# Minibinder variants against a Jiangellaceae PqqD family protein

The binder covered a surface built mostly from strands on a PqqD family protein from Jiangellaceae, where nonpolar side chains lay beside several acidic ones. The 92-residue minibinder met this surface with its first and third helices. All structures and binding outcomes described here came from computational prediction, and none was measured experimentally.

Target sequence: MAPVSRSAPAPAAAVREMDIDGEVTLFHEPTHTALVLNETAGDVWRLVDGERTVDEIVRLLASSYGASDDDVRAGVEAALDELVAHHVVDRPPSG

Starting binder sequence: SMQEELLRRTETLYDAVEYIVEVLKQFDDKTAKKLKKEFEKLIKILEKIYKEVEKDPKIKKEILELFDQILKDIRKVVRNWKKYLAKRNGLQ

The two are predicted to dock like this:
Amino acid sequence: MAPVSRSAPAPAAAVREMDIDGEVTLFHEPTHTALVLNETAGDVWRLVDGERTVDEIVRLLASSYGASDDDVRAGVEAALDELVAHHVVDRPPSG
Amino acid sequence: SMQEELLRRTETLYDAVEYIVEVLKQFDDKTAKKLKKEFEKLIKILEKIYKEVEKDPKIKKEILELFDQILKDIRKVVRNWKKYLAKRNGLQ
Repeated sequence: MAPVSRSAPAPAAAVREMDIDGEVTLFHEPTHTALVLNETAGDVWRLVDGERTVDEIVRLLASSYGASDDDVRAGVEAALDELVAHHVVDRPPSG
Repeated sequence: SMQEELLRRTETLYDAVEYIVEVLKQFDDKTAKKLKKEFEKLIKILEKIYKEVEKDPKIKKEILELFDQILKDIRKVVRNWKKYLAKRNGLQ
């Protein structure tokens, strides 16, 4: 296996948060792309810091929601996929 | 306190709207100019609300009603701004 230089999702450069009284929109400046965060995507976004692994994010949100890791994992992965697709989060390449 | 909370919420809205205006300055078309003017009007109202909240520790009902209305107005124009960006990026 090739070494992984990043083991956790990280916020992309040049992303601005706009908080409209609890409704968060992310704006990626280079592409002029805006993404409105639903509650789960917002929770995931706040935990993405380039240090937390996906498993840690799942664990933290499962604890916060009072649910099992398995119950929340699909939602976390879907949220991360959307964040990556809108250029606001970077993930290490899949191996 | 209610005063401290409203000051924080108003400031957060102001910062968001001000940033959107800066983004809109980068575009020259008619829609961008119209949206920019709409947001600039909202900024002036936010400045007024902030001053009224600062001087009224008890927060009279009229201030709460103004805040609720400006929030609705901001959310509407923000939705239009997002639609504008989507059209520019993907020609939806």

At the outset, binder helix 1 ran from target Asp21, across Ile20, Met18 and Phe27, to His32. Helix 3 shared these residues and also reached target Val36. Each variant was made from, and compared with, the current lead, initially the starting design.

## A16M + L85M

A16M + L85M underperformed severely in silico. Binder Ala16 had rested against target Met18, and binder Leu85 against target Phe27, but the variant could not be placed reliably on the target. Methionine may have been too long for the space alanine occupied, although the two mutations were not separated.

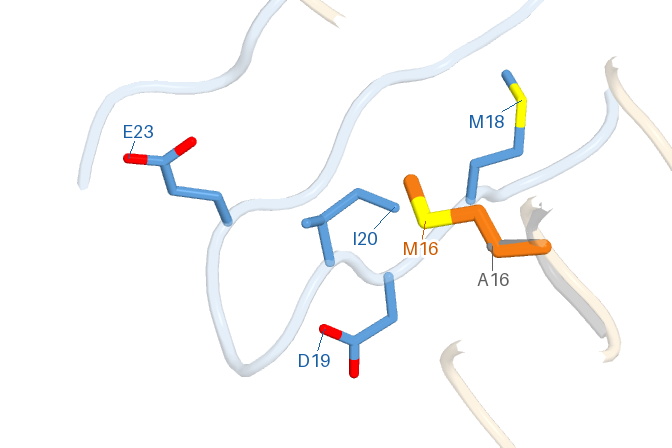
A16M, laid onto the earlier pose, near target Met18, Asp19, Ile20 and Glu23, with the old side chain gray, the new one orange and target residues blue. The close-ups each come from a single predicted structure, whose polar contacts are dashed; a bond that most other predictions lack is treated as absent in the text.

## R9Y + L13Y

R9Y + L13Y was predicted to be strongly deleterious. In helix 1, Arg9 had formed a salt bridge with target Asp21, while Leu13 lay against target Ile20. No dependable binding arrangement emerged. Tyrosine cannot supply arginine's charge and is bulkier than leucine, so either mutation could have been responsible.

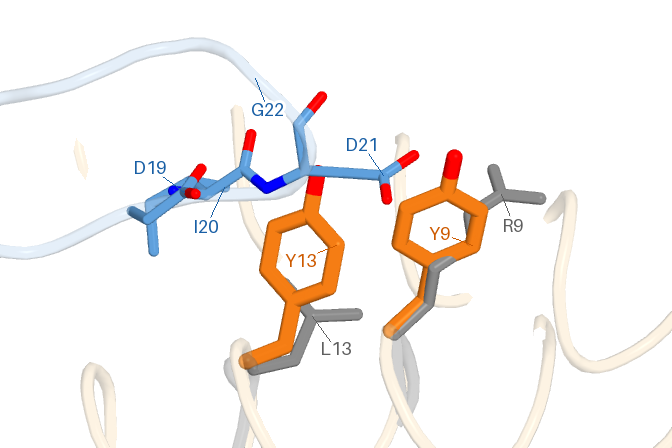
R9Y and L13Y, laid onto the earlier pose, beside target Asp19, Ile20, Asp21 and Gly22.

## R9L + F67A

With R9L + F67A, the modelled interface deteriorated sharply. Both binder positions had faced target Asp21, Arg9 through its salt bridge and Phe67 through a glancing contact from helix 3. The variant's placement was uncertain. Removing both the charge and the ring plausibly left this target loop poorly supported.

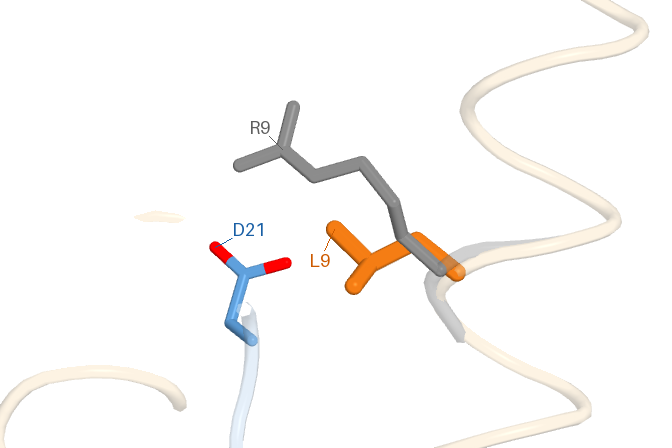
R9L, laid onto the earlier pose, beside target Asp21.

## Y19D + K82L

The Y19D + K82L variant was predicted to bind far more weakly. Binder Tyr19 had spanned target Arg16, Met18, Phe27 and Glu29, hydrogen bonding to the last, while binder Lys82 touched target Val36. No convincing complex remained. Aspartate lacks the ring's broad surface and might repel target Glu29, though K82L could also have contributed.

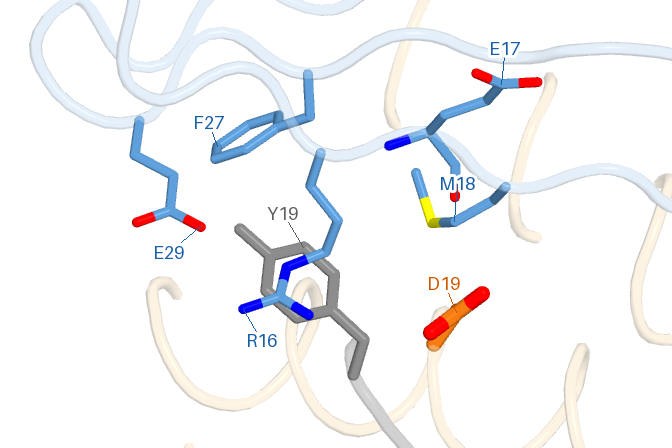
Y19D with target Arg16, Glu17, Met18, Phe27 and Glu29.

## Y19Q + R75W

Y19Q + R75W was predicted to be highly damaging. Binder Arg75, in helix 3, had only grazed target Ile20, Asp21 and Glu23, and the new contacts could not be assigned with confidence. Glutamine at binder position 19 retained hydrogen bonding capacity without adding charge, suggesting that the aromatic ring mattered. The bulky tryptophan offered an alternative explanation.

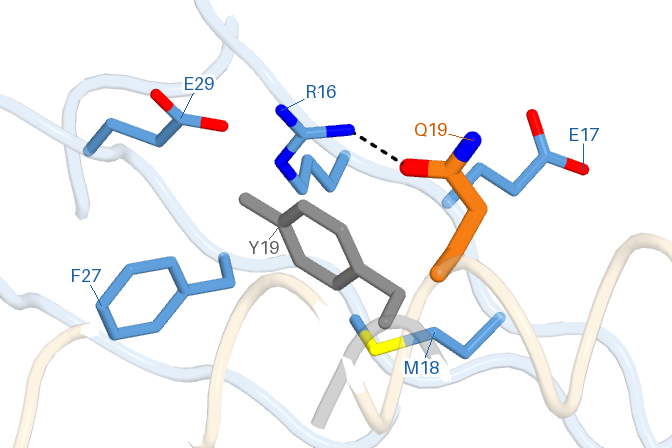
Y19Q with target Arg16, Glu17, Met18, Phe27 and Glu29.

## A16G + F67V

In silico, A16G + F67V underperformed by a wide margin. The mutations trimmed the side chains facing target Met18 and Asp21, respectively, and the binder's position became unreliable. Glycine removes alanine's methyl group and tends to destabilize helices. Together with A16M, this suggested a narrow size preference at binder position 16, although neither was tested alone.

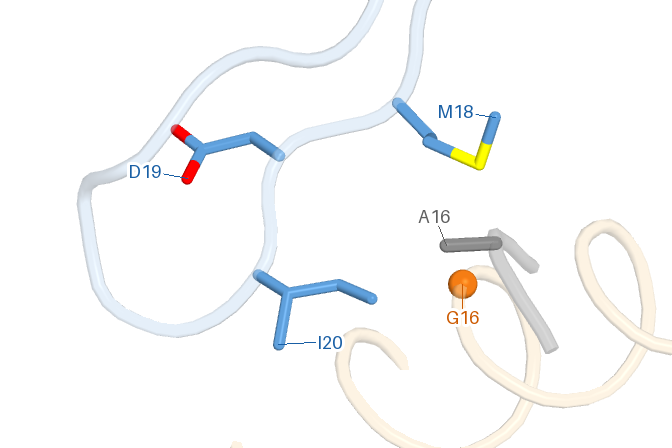
A16G beside target Met18, Asp19 and Ile20.

## L85A

L85A was predicted to be deleterious. Leu85 in helix 3 had pressed against target Phe27, whereas alanine only brushed target His32. Binder Asn89 gained a hydrogen bond to target Thr33, which apparently did not make up for the lost nonpolar contact. The starting design remained the current lead.

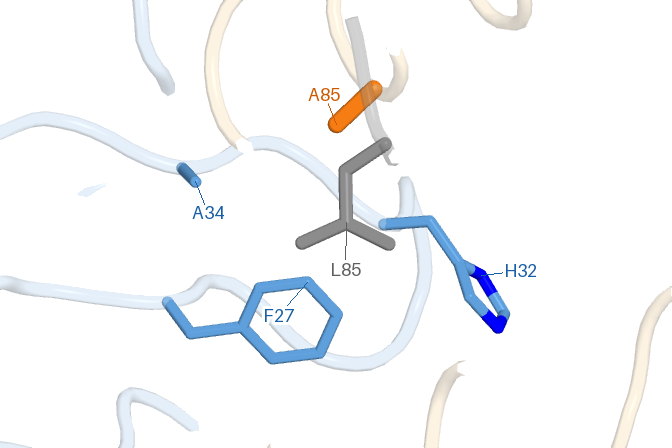
L85A with target Phe27, His32 and Ala34.

## Q26L + I70T

With Q26L + I70T, the modelled interface improved, and this variant became the current lead. Binder Gln26 had hydrogen bonded to target His32, which leucine merely skimmed. Binder position 70 had no persistent target contact before or after.

The gains appeared elsewhere in helix 3: Arg75 hydrogen bonded to the backbone of target Ile20, Leu85 settled against target His32, and Asn89 hydrogen bonded to target Thr33. The helix may have seated differently, but local contacts did not explain the benefit or show which mutation supplied it.

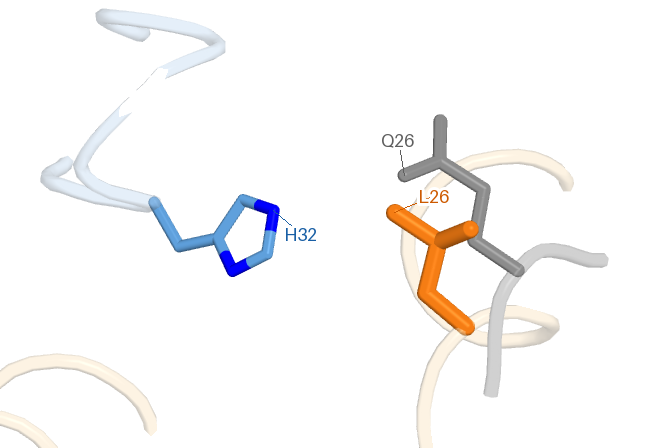
Q26L beside target His32.

## K82R + L85E

K82R + L85E was predicted to weaken binding greatly. Binder Lys82 had contacted target Ala34 and Val36 in the current lead, and arginine kept only Val36. Glutamate at binder position 85 met target Ala34 in place of Phe27 and His32.

Binder Tyr19 also lost target Phe27, and binder Asn89 lost its hydrogen bonds to the backbone of target Thr31 and His32. Consistent with L85A, this end of the interface seemed to rely on leucine, though the arginine's share was unknown.

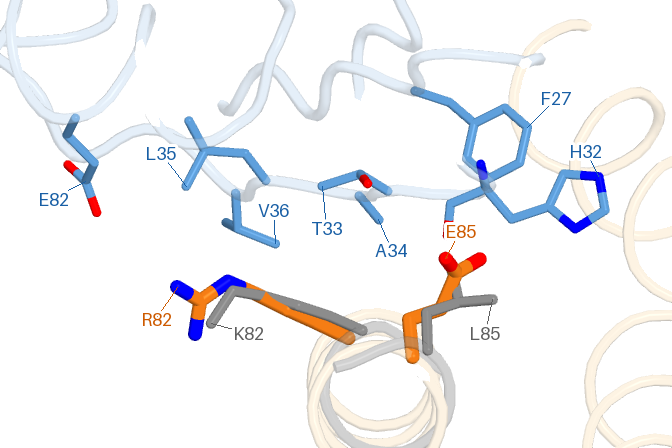
K82R and L85E with target residues including Phe27, His32, Ala34 and Val36.

## R9Y + L91R

The R9Y + L91R variant heavily underperformed the current lead in silico. It had no well-defined placement on the target. Binder Leu91 had sat in a loop without lasting target contact, so losing the salt bridge from binder Arg9 to target Asp21 was the likelier cause, in line with the earlier Arg9 replacements.

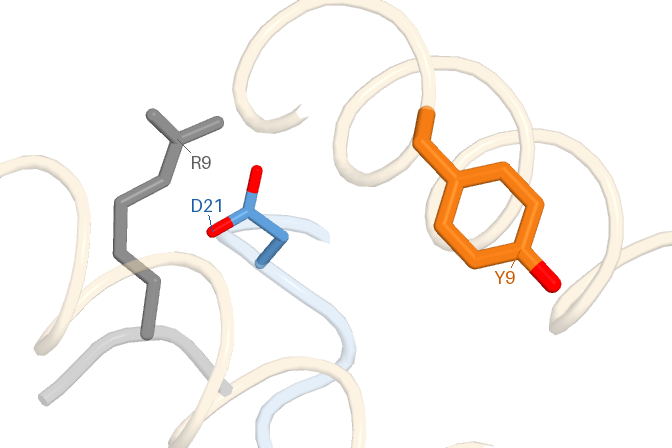
R9Y, laid onto the earlier pose, beside target Asp21.

## L13R + D15E

L13R + D15E was predicted to be severely damaging. In helix 1, Leu13 had leaned on target Ile20, and Asp15 had made marginal contact with target Arg16. The new complex was too uncertain to interpret. Because D15E preserved charge, placing a charged arginine against nonpolar target Ile20 seemed the more probable problem.

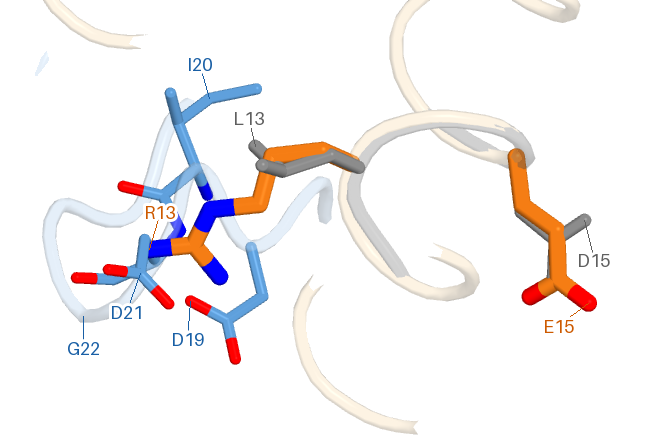
L13R and D15E, laid onto the earlier pose, near target Asp19, Ile20, Asp21 and Gly22.

## V23L

The V23L variant was predicted to bind more weakly. Leucine kept valine's contact from helix 1 to target Phe27, but binder Tyr19 lost its own contact with that ring, and binder Asn89 lost its hydrogen bond to target Thr33. The larger side chain may have displaced its neighbors at an already filled site.

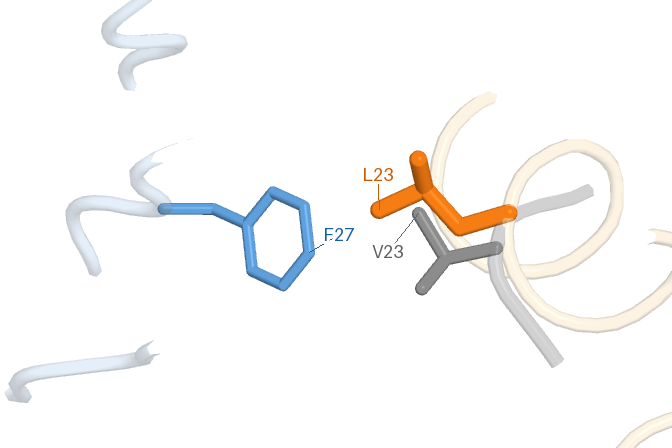
V23L beside target Phe27.

## L71V

The L71V variant was predicted to bind more tightly and became the current lead. Valine, like leucine, lay against target Asp21. Nearby in helix 3, Phe67 now made fuller contact with target Asp21, and Arg75 with target Glu23. A shorter side chain plausibly let the helix approach the target loop more closely.

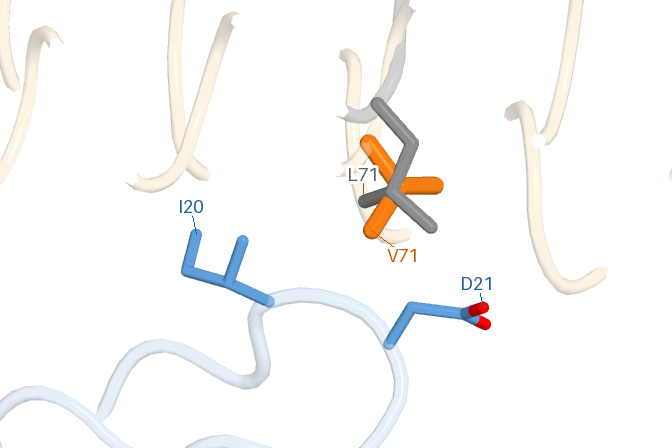
L71V beside target Ile20 and Asp21.

## R75E

After R75E, the modelled interface deteriorated greatly. In the current lead, binder Arg75 had hydrogen bonded to the backbone of target Ile20 and Asp21, lain along Ile20 and Glu23, and formed a salt bridge with Glu23. Glutamate instead put a negative charge near target Asp21.

Binder Phe67 also lost its contact with that aspartate, and binder Asn89 its hydrogen bond to the backbone of target Thr31. This single mutation isolated the importance of Arg75, probably reflecting both lost bonds and new repulsion.

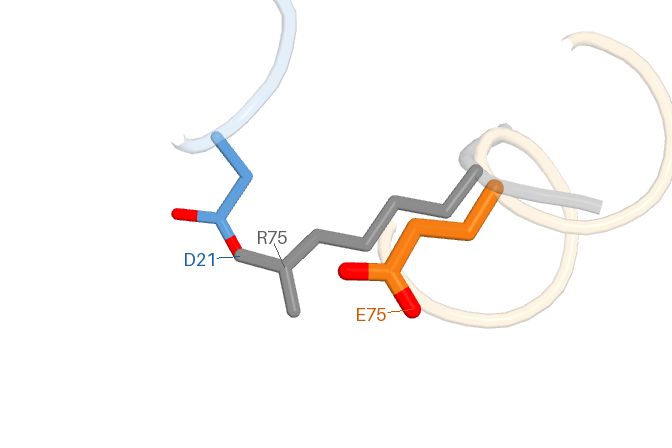
R75E beside target Asp21, with the old binder laid onto the new pose.

## F27N + K82V

F27N + K82V was predicted to be advantageous, and both mutations were carried into the current lead. Binder Phe27, in a loop, had touched target His32, whereas asparagine made no consistent target contact. Valine at binder position 82 preserved the contact with target Ala34. A compact nonpolar side chain may suit that spot, but the contacts did not explain the gain, and neither mutation could be credited alone.

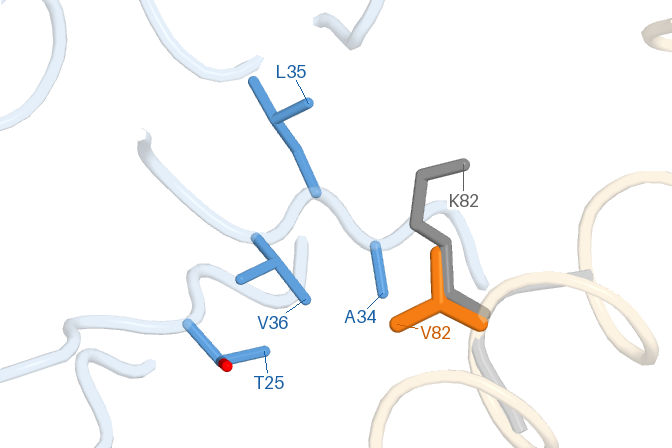
K82V with target Thr25, Ala34, Leu35 and Val36.

## L26V + F67M

L26V + F67M was predicted to be markedly deleterious. Binder Leu26 had only lightly touched target His32, while binder Phe67 had rested against target Asp21. The variant yielded no trustworthy complex. As with F67A and F67V, losing the ring may have mattered, but each replacement came with another mutation.

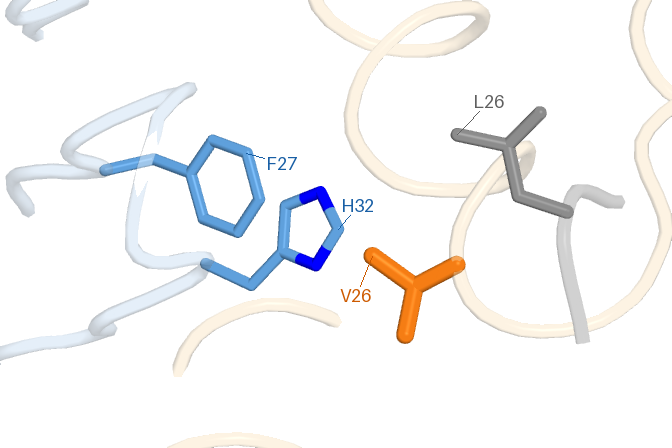
L26V beside target Phe27 and His32.

## Q26L + F27N + I70T + L71V + K82V

The best design overall carried Q26L + F27N + I70T + L71V + K82V. It far outperformed the starting design in silico, and its interface was predicted with confidence.

Final binder sequence: SMQEELLRRTETLYDAVEYIVEVLKLNDDKTAKKLKKEFEKLIKILEKIYKEVEKDPKIKKEILELFDQTVKDIRKVVRNWVKYLAKRNGLQ

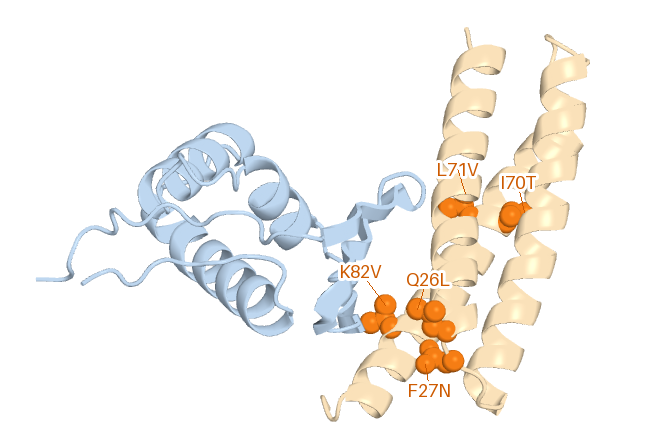
The final complex, with the target pale blue, the binder pale orange and side chains differing from the start as orange spheres.

## What the predictions favored

Around target Asp21 and Glu23, the predictions favored positive charge. Binder Arg9 paired with the former, and binder Arg75 and Arg79 with the latter. The evidence was most direct for Arg75, while Arg79 was never varied. Beside these, valine was preferred to leucine at binder position 71, with phenylalanine retained at 67.

Over target Met18, Ile20 and Phe27, they favored closely fitted, largely nonpolar binder side chains: Leu13, small Ala16, aromatic Tyr19, Val23 and Leu85. Binder Ile20, Ile74 and Trp81 completed this patch but were not mutated. Side-chain contacts from binder positions 26 and 27 to target His32 appeared dispensable.

The clearest things to avoid were glutamate at binder position 75, enlarging Val23 and truncating Leu85. Paired mutations also argued, less directly, against replacing binder Arg9, Tyr19 or Phe67, resizing Ala16, or putting bulk or charge in place of Leu13.